Substitution by substitution: a nanobody on a sigma-70 family factor

The target is a sigma-70 family RNA polymerase sigma factor, or possibly one domain of it. Sigma factors help bacterial RNA polymerase find the promoters where transcription starts. The binder is a nanobody, a single antibody domain that reaches its target mainly through three loops, CDR1, CDR2 and CDR3. Residues in both proteins are numbered sequentially along the chains shown.

Target sequence: MKVYDFTVPELNYFRTYCNFTDEERALFEYRAKNYPLEYCAELMNVSVSTAKRLSRKVNNKIIRVC

Starting binder: QVQLVESGGGLVQAGGSLRLSCVVSGSSSRILISGWYRQAPGKQRELVAAIILRGFTIYVDSVKGRFTISKDNAKKTVYLQMNSLKPEDTADYFCNLKIVEDEEDQVWGQGTQVTVSS

Here is the predicted structure of the unmutated complex.
């Protein structure tokens, strides 16, 4: 899922309704900037494996509110 | 593969109305957001309206109160009702779907021209 392809109004909808945890929100915001997942993991001080799990949770929450 | 075909564009006088249709065909991929975008000559493509699967609607300020996005799931069709049209609404109008796929999560239509004369 390419979070960076959403428009600002669409991103605001997800910010409002996805009920992200703090880690999920941080990842969502980095992905909206088109940062590679490995770079997101570095910025968040987590493993790439953890970032992949978070990414799946973020994507599922986005799908759930659509 | 998902395909989009827009129709309903044309020439209309200011104050008039048009209804755009976007017929969705192809695979049963889950559609997250359906939207209408427009691009005037020399300008960037911009969002006009979007509808989320659950029915939440989004409009840019310049069309609020004048345009209405809707969908008919049985007909697999997304509509844009455009009322009180102004010359500044003149553009190519494009249907867009954001879908659940691996790396490809957007589909665009070919566009339909709307021209609003004074």
């Amino acid at each position: 899922m390419k979070v960076y392809d959403f428009t600002v109004p669409e991103l605001n909808y997800f910010r409002t309704y996805c009920n992200f945890t703090d880690e999920e929100r941080a990842l969502f915001e980095y992905r909206a900037k088109n940062y590679p997942l490995e770079y997101c993991a570095e910025l968040m001080n987590v493993s790439v494996s953890t970032a992949k799990r978070l990414s799946r949770k973020v994507n599922n929450k986005i799908i759930r509110v659509c | 593969q998902v395909q989009l075909v827009e129709s309903g564009g044309g020439l209309v006088q200011a104050g008039g109305s048009l209804r755009l249709s976007c017929v969705v065909s192809g695979s049963s991929s889950r559609i997250l957001i359906s939207g209408w975008y427009r691009q005037a000559p020399g300008k960037q493509r911009e969002l006009v309206a979007a509808i989320i699967l659950r029915g939440f609607t989004i409009y840019v300020d310049s069309v609020k109160g004048r345009f209405t996005i809707s969908k008919d799931n049985a007909k697999k069709t997304v509509y844009l009702q455009m009322n009180s049209l102004k010359p500044e609404d003149t553009a190519d109008y494009f249907c867009n779907l954001k879908i659940v796929e691996d790396e490809e999560d957007q589909v665009w239509g070919q566009g339909t021209q709307v021209t609003v004369s004074s």

The site brings together the two ends of the target chain. From the start of the chain come M1, K2, D5, F6, T7, P9, E10, Y13 and F14; from the end come N59, I62, I63, R64, V65 and C66. It is a mixed surface, with greasy side chains, acids at D5 and E10, bases at K2 and R64, and exposed backbone near the chain end.

Everything here, structures and outcomes alike, is computed, and nothing has been measured. Each candidate is compared with the running best and replaces it only if predicted to do better.

1. The first candidate carries R30I in CDR1 and I58V in CDR2. Binder R30 makes only slight contact with target I63, while I58 rests against P9 and E10. In the R30I and I58V variant, the binder's hold on the target is predicted to be weaker. The model gives no reliable placement for either new side chain. Valine is smaller than isoleucine and may fill the space by P9 less well, but the pair cannot be separated. The starting design stays the running best.

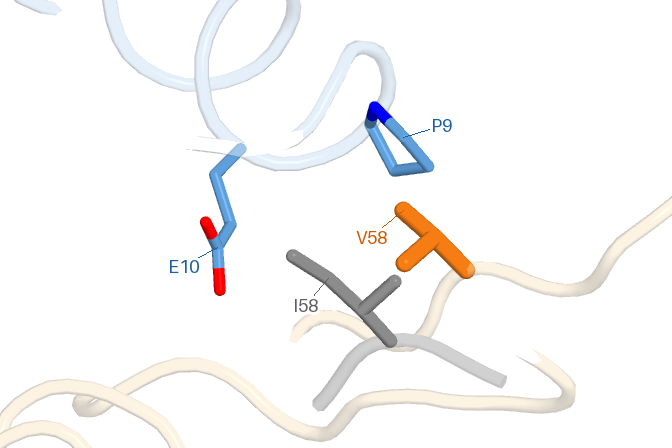
Close-up of I58V with target residues P9 and E10; the old side chain is gray, the new one orange and the target's residues blue. Throughout, dashed lines are the polar contacts of just the one model drawn; a bond that most other predictions lack is treated as absent in the text.

2. Next come two CDR2 substitutions, R54T and I58T. The R54 side chain hydrogen-bonds to the backbone of target R64 and touches V65 and C66, while its own backbone pairs with that of C66. I58 again covers P9 and E10. Set against the running best, this candidate is predicted to underperform it. Neither threonine is placed with confidence. Threonine is much shorter than arginine and uncharged, so it may not reach R64, though I58T could also contribute. The starting design is kept.

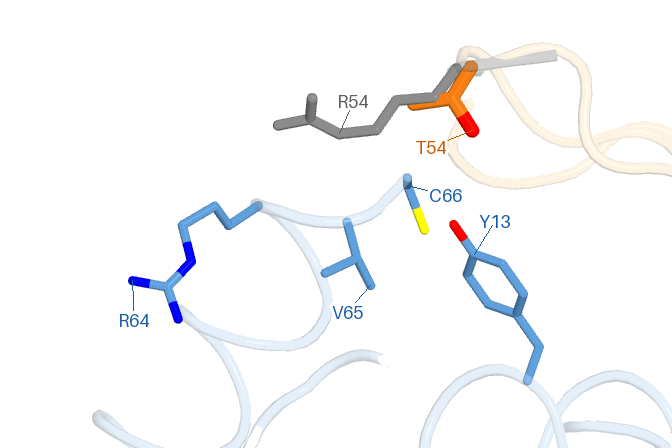
Close-up of R54T with target residues Y13, R64, V65 and C66.

3. This candidate combines I33Y in CDR1 with D105T in CDR3. I33 nestles against target F6, E10 and F14. D105 touches K2 and hydrogen-bonds to its backbone through the side chain, but also lies near D5, which has the same charge. For I33Y with D105T, the predicted change in affinity is a loss. The new contacts cannot be read reliably. Tyrosine is bulkier than isoleucine and may not fit the same space, but the shared result leaves D105T's part open. The running best is unchanged.

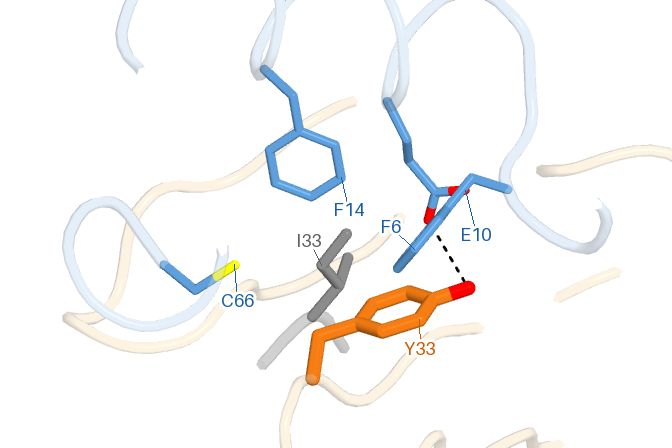
Close-up of I33Y with target residues F6, E10, F14 and C66.

4. Two CDR2 substitutions follow, I52T and R54K. I52 makes greasy contact with target Y13 and C66. R54 holds the R64 backbone through its side chain and the C66 backbone through its own. In the I52T and R54K variant, the binder's hold on the target is predicted to be far stronger. T52 still touches Y13 and C66, and its side chain adds a hydrogen bond to the C66 backbone. K54 keeps both of R54's hydrogen bonds and its contact with C66, but not the one with V65. Elsewhere, I33 now reaches C66, I58 reaches Y13 and K98 reaches D5. Threonine's polar group probably suits the exposed backbone, though the two substitutions share the credit. Both carry forward in the new running best.

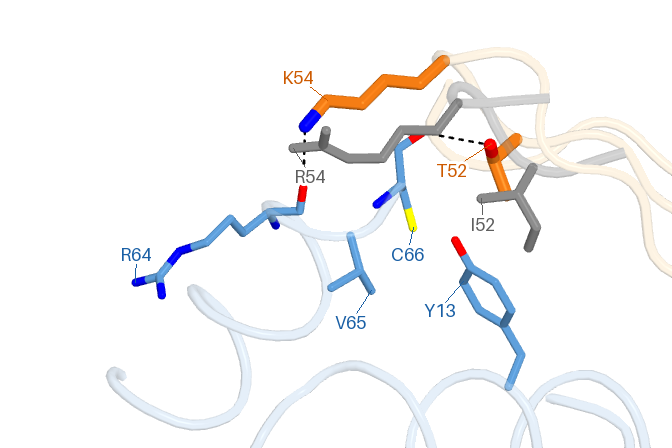
Close-up of I52T and R54K with target residues Y13, R64, V65 and C66.

5. F56L in CDR2 is paired with D105A in CDR3. F56 lies against target Y13. D105 touches M1 and K2, and its side chain hydrogen-bonds to the K2 backbone. Set against the running best, this candidate is predicted to fall far short. L56 still meets Y13 and A105 still touches K2, but the hydrogen bond is gone. Alanine has no polar group to replace it, a plausible part of the loss, although F56L also gives up an aromatic ring. Neither substitution is kept.

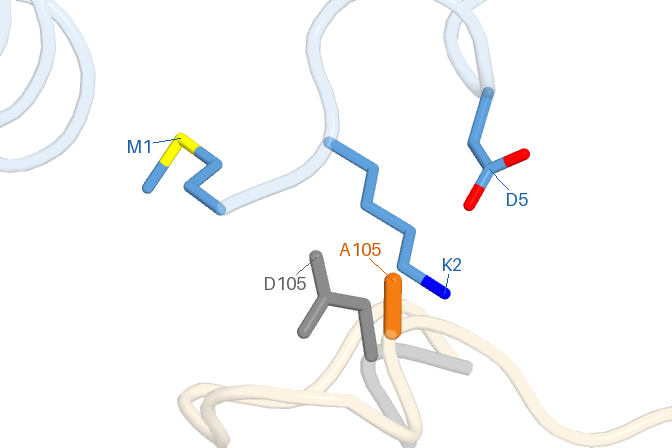
Close-up of D105A with target residues M1, K2 and D5.

6. This candidate has I33R in CDR1 and K54L in CDR2. I33 now sits against target F6 and C66. K54 hydrogen-bonds to the R64 backbone through its side chain, pairs with C66 through its backbone and touches C66. For I33R with K54L, the predicted change in affinity is a large loss. Neither new residue has a dependable position. Leucine cannot make a side-chain hydrogen bond to R64, while arginine brings charge to a largely greasy spot; either could matter. The running best stands.

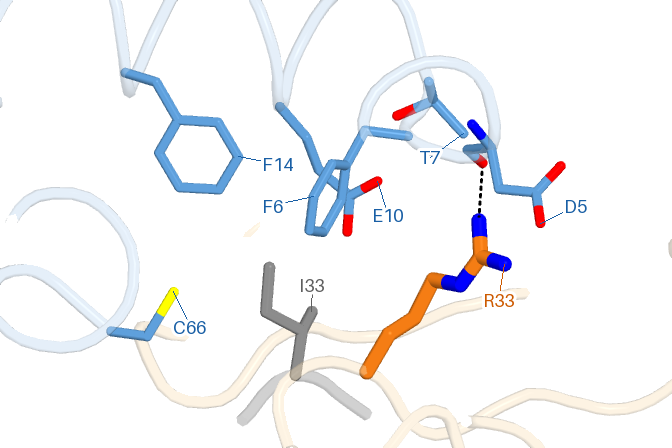
Close-up of I33R with target residues D5, F6, T7, E10, F14 and C66.

7. A single CDR1 substitution, L32I, is tested next. L32 contacts target I63 and C66. In the L32I variant, the binder's hold on the target is predicted to be about unchanged. I32 keeps C66 but loses I63, and in CDR3 both K98 and Q106 lose contact with D5. Leucine and isoleucine are similar in size and equally greasy, which may be why so little changes overall. With no clear gain, L32 stays.

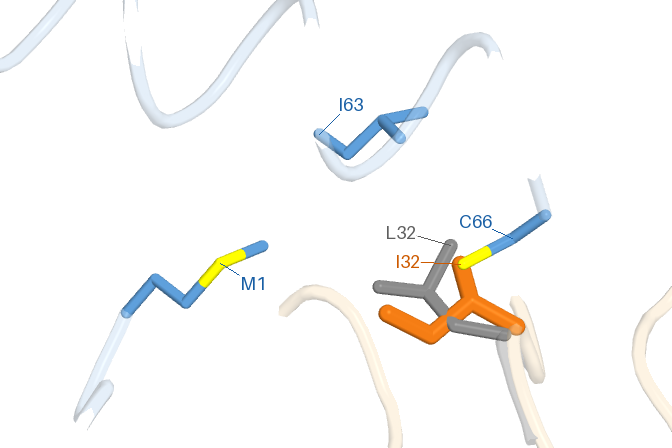
Close-up of L32I with target residues M1, I63 and C66.

8. I33D in CDR1 comes with L53M in CDR2. I33 touches target F6 and C66. L53 takes part only through its backbone, which hydrogen-bonds to that of C66. Set against the running best, this candidate is predicted to do far worse. The model offers no trustworthy contacts for D33 or M53. Aspartate's negative charge is a poor match for the greasy surface near F6, a likely problem, though L53M is not cleared by this result. The running best remains in place.

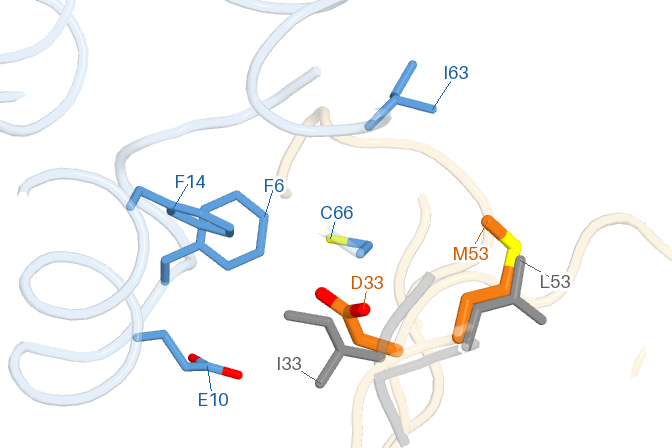
Close-up of I33D and L53M, laid onto the earlier design's pose, with target residues F6, E10, F14, I63 and C66.

9. I58L in CDR2 is tried alone. I58 now covers target P9, E10 and Y13. For I58L, the predicted affinity is at parity. L58 keeps E10 and Y13 but gives up P9. The two side chains are equally greasy and similar in size, so the exchange may simply be a near-even one. I58 is retained.

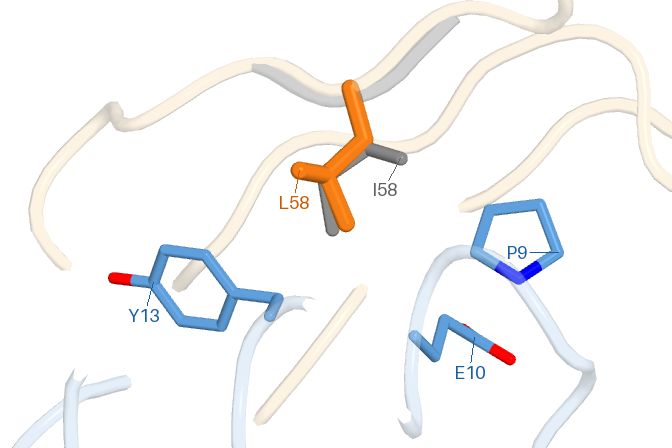
Close-up of I58L with target residues P9, E10 and Y13.

10. L53R in CDR2 joins D105T in CDR3. L53 contributes its backbone hydrogen bond to C66, and D105 touches target M1 and K2 while its side chain hydrogen-bonds to the K2 backbone. In the L53R and D105T variant, the binder's hold on the target is predicted to be stronger. R53 keeps the backbone bond and shows no side-chain contact. T105 still touches K2 and now hydrogen-bonds to D5. Uncharged threonine may sit more easily beside acidic D5 than aspartate does, but R53 could also have helped. Both substitutions carry forward.

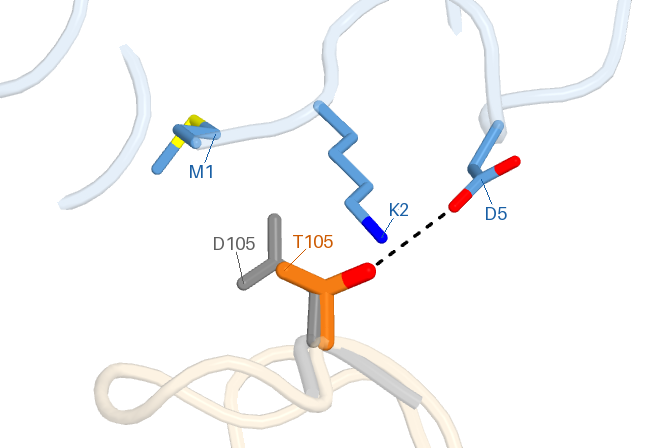
Close-up of D105T with target residues M1, K2 and D5.

11. I99F, in CDR3, is a single substitution at a residue with no steady contact with the target. Set against the running best, this candidate is predicted to outperform it. F99 itself only grazes M1. Larger changes appear around it: L32 now touches M1, the V100 backbone pairs with that of M1, and the D102 side chain hydrogen-bonds to the M1 backbone. In exchange, T52 and F56 lose Y13, and T105 loses its firm contact with K2. The benefit therefore seems indirect, perhaps because the bulkier ring shifts the loop. F99 joins the running best.

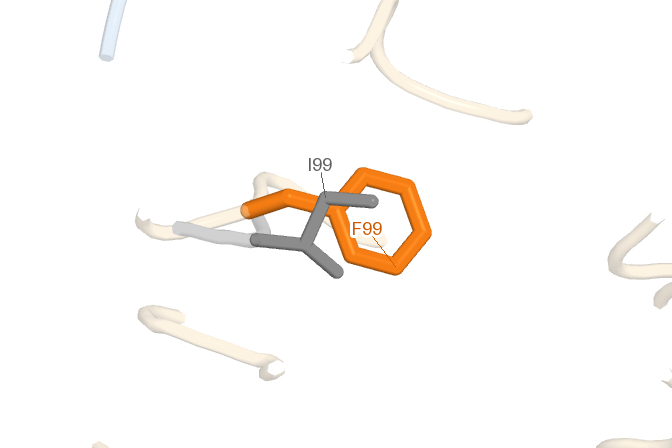
Close-up of I99F, with no target residue close enough to be drawn.

12. Two neighbors in CDR1 change together, L32V and I33Y. L32 now contacts target M1, F6, I63 and C66, while I33 touches C66. For L32V with I33Y, the predicted change in affinity is a large loss. V32 keeps only faint contact with M1 and C66. Y33 touches F6 and E10 and hydrogen-bonds to E10, as does framework residue Y37. But K98 loses its salt bridge with E10 and its contact with D5, and V100 loses its backbone bond to M1. Valine's smaller side chain may cover less of the greasy patch, though I33Y may be equally to blame. The running best is unchanged.

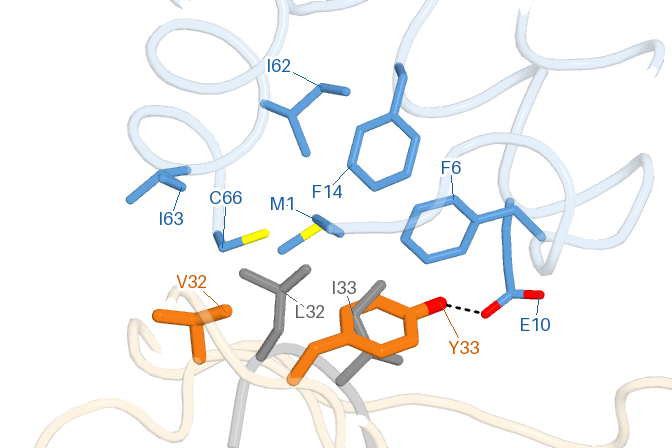
Close-up of L32V and I33Y with target residues M1, F6, E10, F14, I62, I63 and C66.

13. This candidate has R53M in CDR2 and T105D in CDR3, the latter restoring the starting residue. R53 supplies a backbone hydrogen bond to C66, and T105 has only a marginal contact with target K2. In the R53M and T105D variant, the binder's hold on the target is predicted to be stronger. M53 keeps the backbone bond. D105 forms a salt bridge with K2, a natural match of opposite charges that probably helps, though R53M may contribute too. Both carry forward.

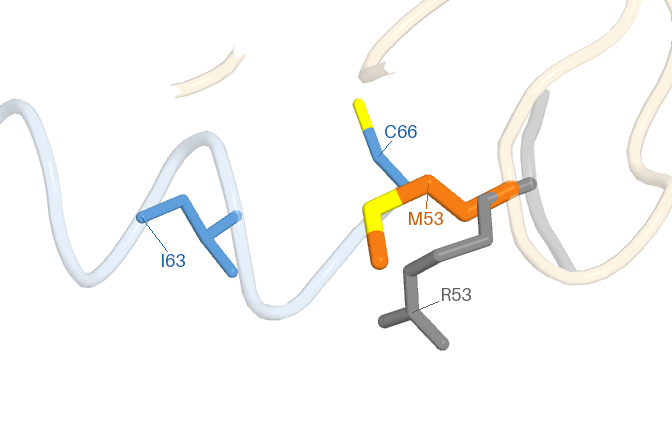
Close-up of R53M with target residues I63 and C66.

14. L32T in CDR1 is tested alone, replacing a leucine that contacts target M1, F6, I63 and C66. Set against the running best, this candidate is predicted to underperform it. T32 has no steady contact with the target. I31 picks up I63, and T52 and F56 regain Y13, but T52 loses its hydrogen bond to C66, K98 loses D5 and V100 loses its backbone bond to M1. Threonine is smaller and more polar than leucine, a likely poor fit for this greasy patch. L32 stays.

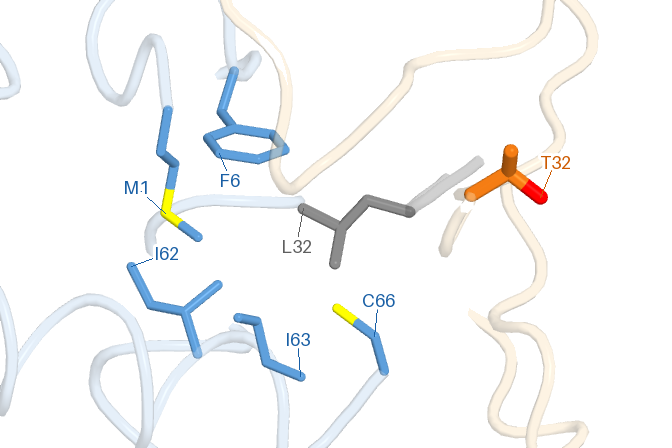
Close-up of L32T with target residues M1, F6, I62, I63 and C66.

15. L32K in CDR1 is combined with F99W in CDR3. L32 has the same four greasy contacts as before, and F99 brushes M1. For L32K with F99W, the predicted change in affinity is a large loss. Neither new side chain holds a steady contact. V100 loses both M1 and I63, and D102 loses the M1 backbone, while K98 gains a hydrogen bond to the D5 backbone and T52 and F56 regain Y13. Lysine's charge is probably unwelcome in L32's greasy setting, but F99W's share is unknown. Neither is kept.

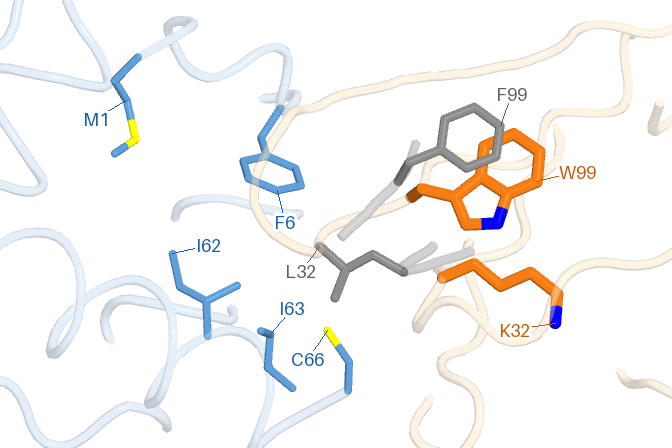
Close-up of L32K and F99W with target residues M1, F6, I62, I63 and C66.

16. Both substitutions here are in CDR3, E101I and D105Y. E101 has a faint contact with target M1, and D105 forms the salt bridge with K2. In the E101I and D105Y variant, the binder's hold on the target is predicted to be far weaker. Neither new residue makes steady contact. L47 loses E10, K98 loses D5, V100 loses its backbone bond to M1, and E104 moves close to D5, which carries the same charge. Tyrosine cannot replace aspartate's charge opposite K2, a plausible cause, with E101I's effect unresolved. The running best stands.

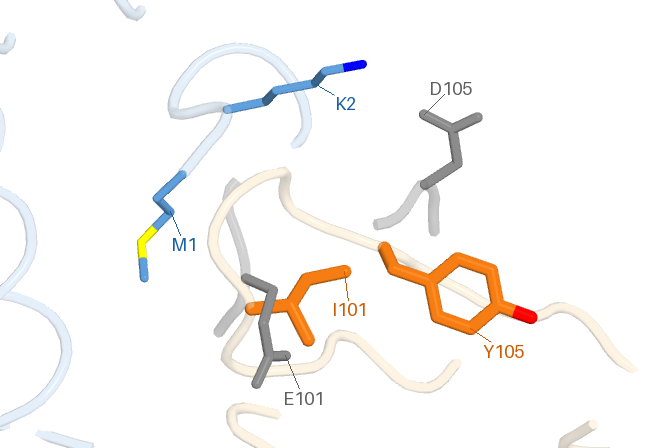
Close-up of E101I and D105Y with target residues M1 and K2.

17. L32F in CDR1 is paired with T52I in CDR2. L32 covers M1, F6, I63 and C66, and T52 touches C66 and hydrogen-bonds to its backbone through the side chain. Set against the running best, this candidate is predicted to be far behind. F32 finds no steady contact. I52 touches Y13 and C66 but cannot make the side-chain hydrogen bond. M53 and K54 also lose their backbone bonds to C66, and L47 loses E10. New contacts from I33 to F6, F56 to Y13 and K98 to the D5 backbone do not offset this. Phenylalanine may be too bulky for L32's place, but the pair cannot be untangled. Both are dropped.

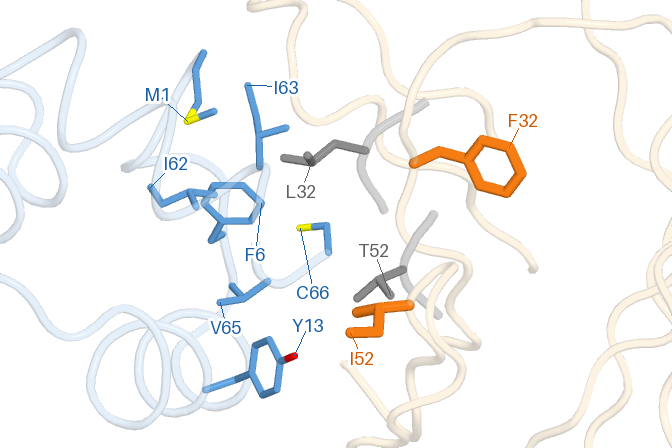
Close-up of L32F and T52I with target residues M1, F6, Y13, I62, I63, V65 and C66.

18. T52G in CDR2 comes with E104P in CDR3. T52 has its contact and hydrogen bond at C66, and E104 lies at the edge of K2. For T52G with E104P, the predicted affinity is at parity. G52 barely meets C66 and P104 has no steady contact. The K54 side chain loses the R64 backbone and D102 loses N59, but the G55 backbone gains a bond to C66 and I33 gains F6 and F14. These gains may balance the losses. The running best is kept.

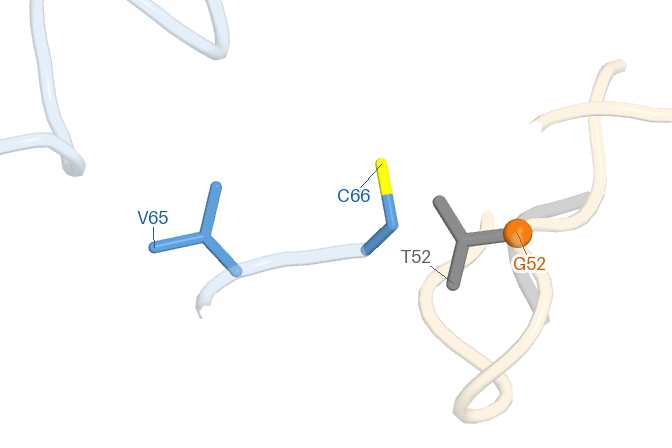
Close-up of T52G with target residues V65 and C66.

The overall best is therefore the candidate from trial 13. It differs from the starting design by I52T, L53M, R54K and I99F, and is predicted to bind far better, with a confidently modeled interface.

Final binder: QVQLVESGGGLVQAGGSLRLSCVVSGSSSRILISGWYRQAPGKQRELVAAITMKGFTIYVDSVKGRFTISKDNAKKTVYLQMNSLKPEDTADYFCNLKFVEDEEDQVWGQGTQVTVSS

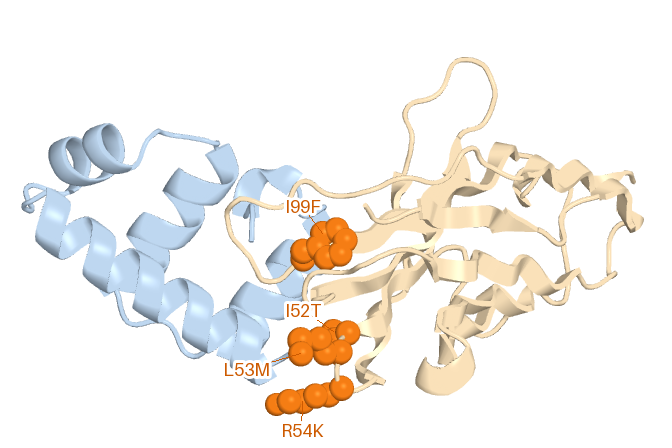
The whole final complex, with the target in pale blue, the binder in pale orange and the side chains that differ from the start as orange spheres.

What does this target want from a binder? At position 32, the predictions favor a mid-sized greasy side chain against M1, F6, I63 and C66. Leucine and isoleucine come out about level, and threonine alone is worse. Valine, lysine and phenylalanine appear only in losing pairs. Position 33 also seems to want isoleucine, since tyrosine, arginine and aspartate all sit in losing candidates, though never alone.

In CDR2, lysine at 54 suits the R64 and C66 backbone, while threonine and leucine there appear only in losing pairs. Threonine at 52 is a good partner for C66, but its hydrogen bond may not be essential, given the parity of the glycine pair. Position 53 works through its backbone, so its side chain looks adaptable. At 58, isoleucine or leucine serves equally well against E10 and Y13.

In CDR3, phenylalanine at 99 is favored over isoleucine, apparently through its effect on neighbors that hold M1. Position 105 wants a polar side chain: aspartate to pair with K2, or possibly threonine to reach D5. Alanine and tyrosine there appear only in large predicted losses. K98 was never varied, but its salt bridge with E10 is worth preserving. Above all, the predictions favor keeping charge out of the greasy CDR1 patch and placing it opposite K2 and E10 instead.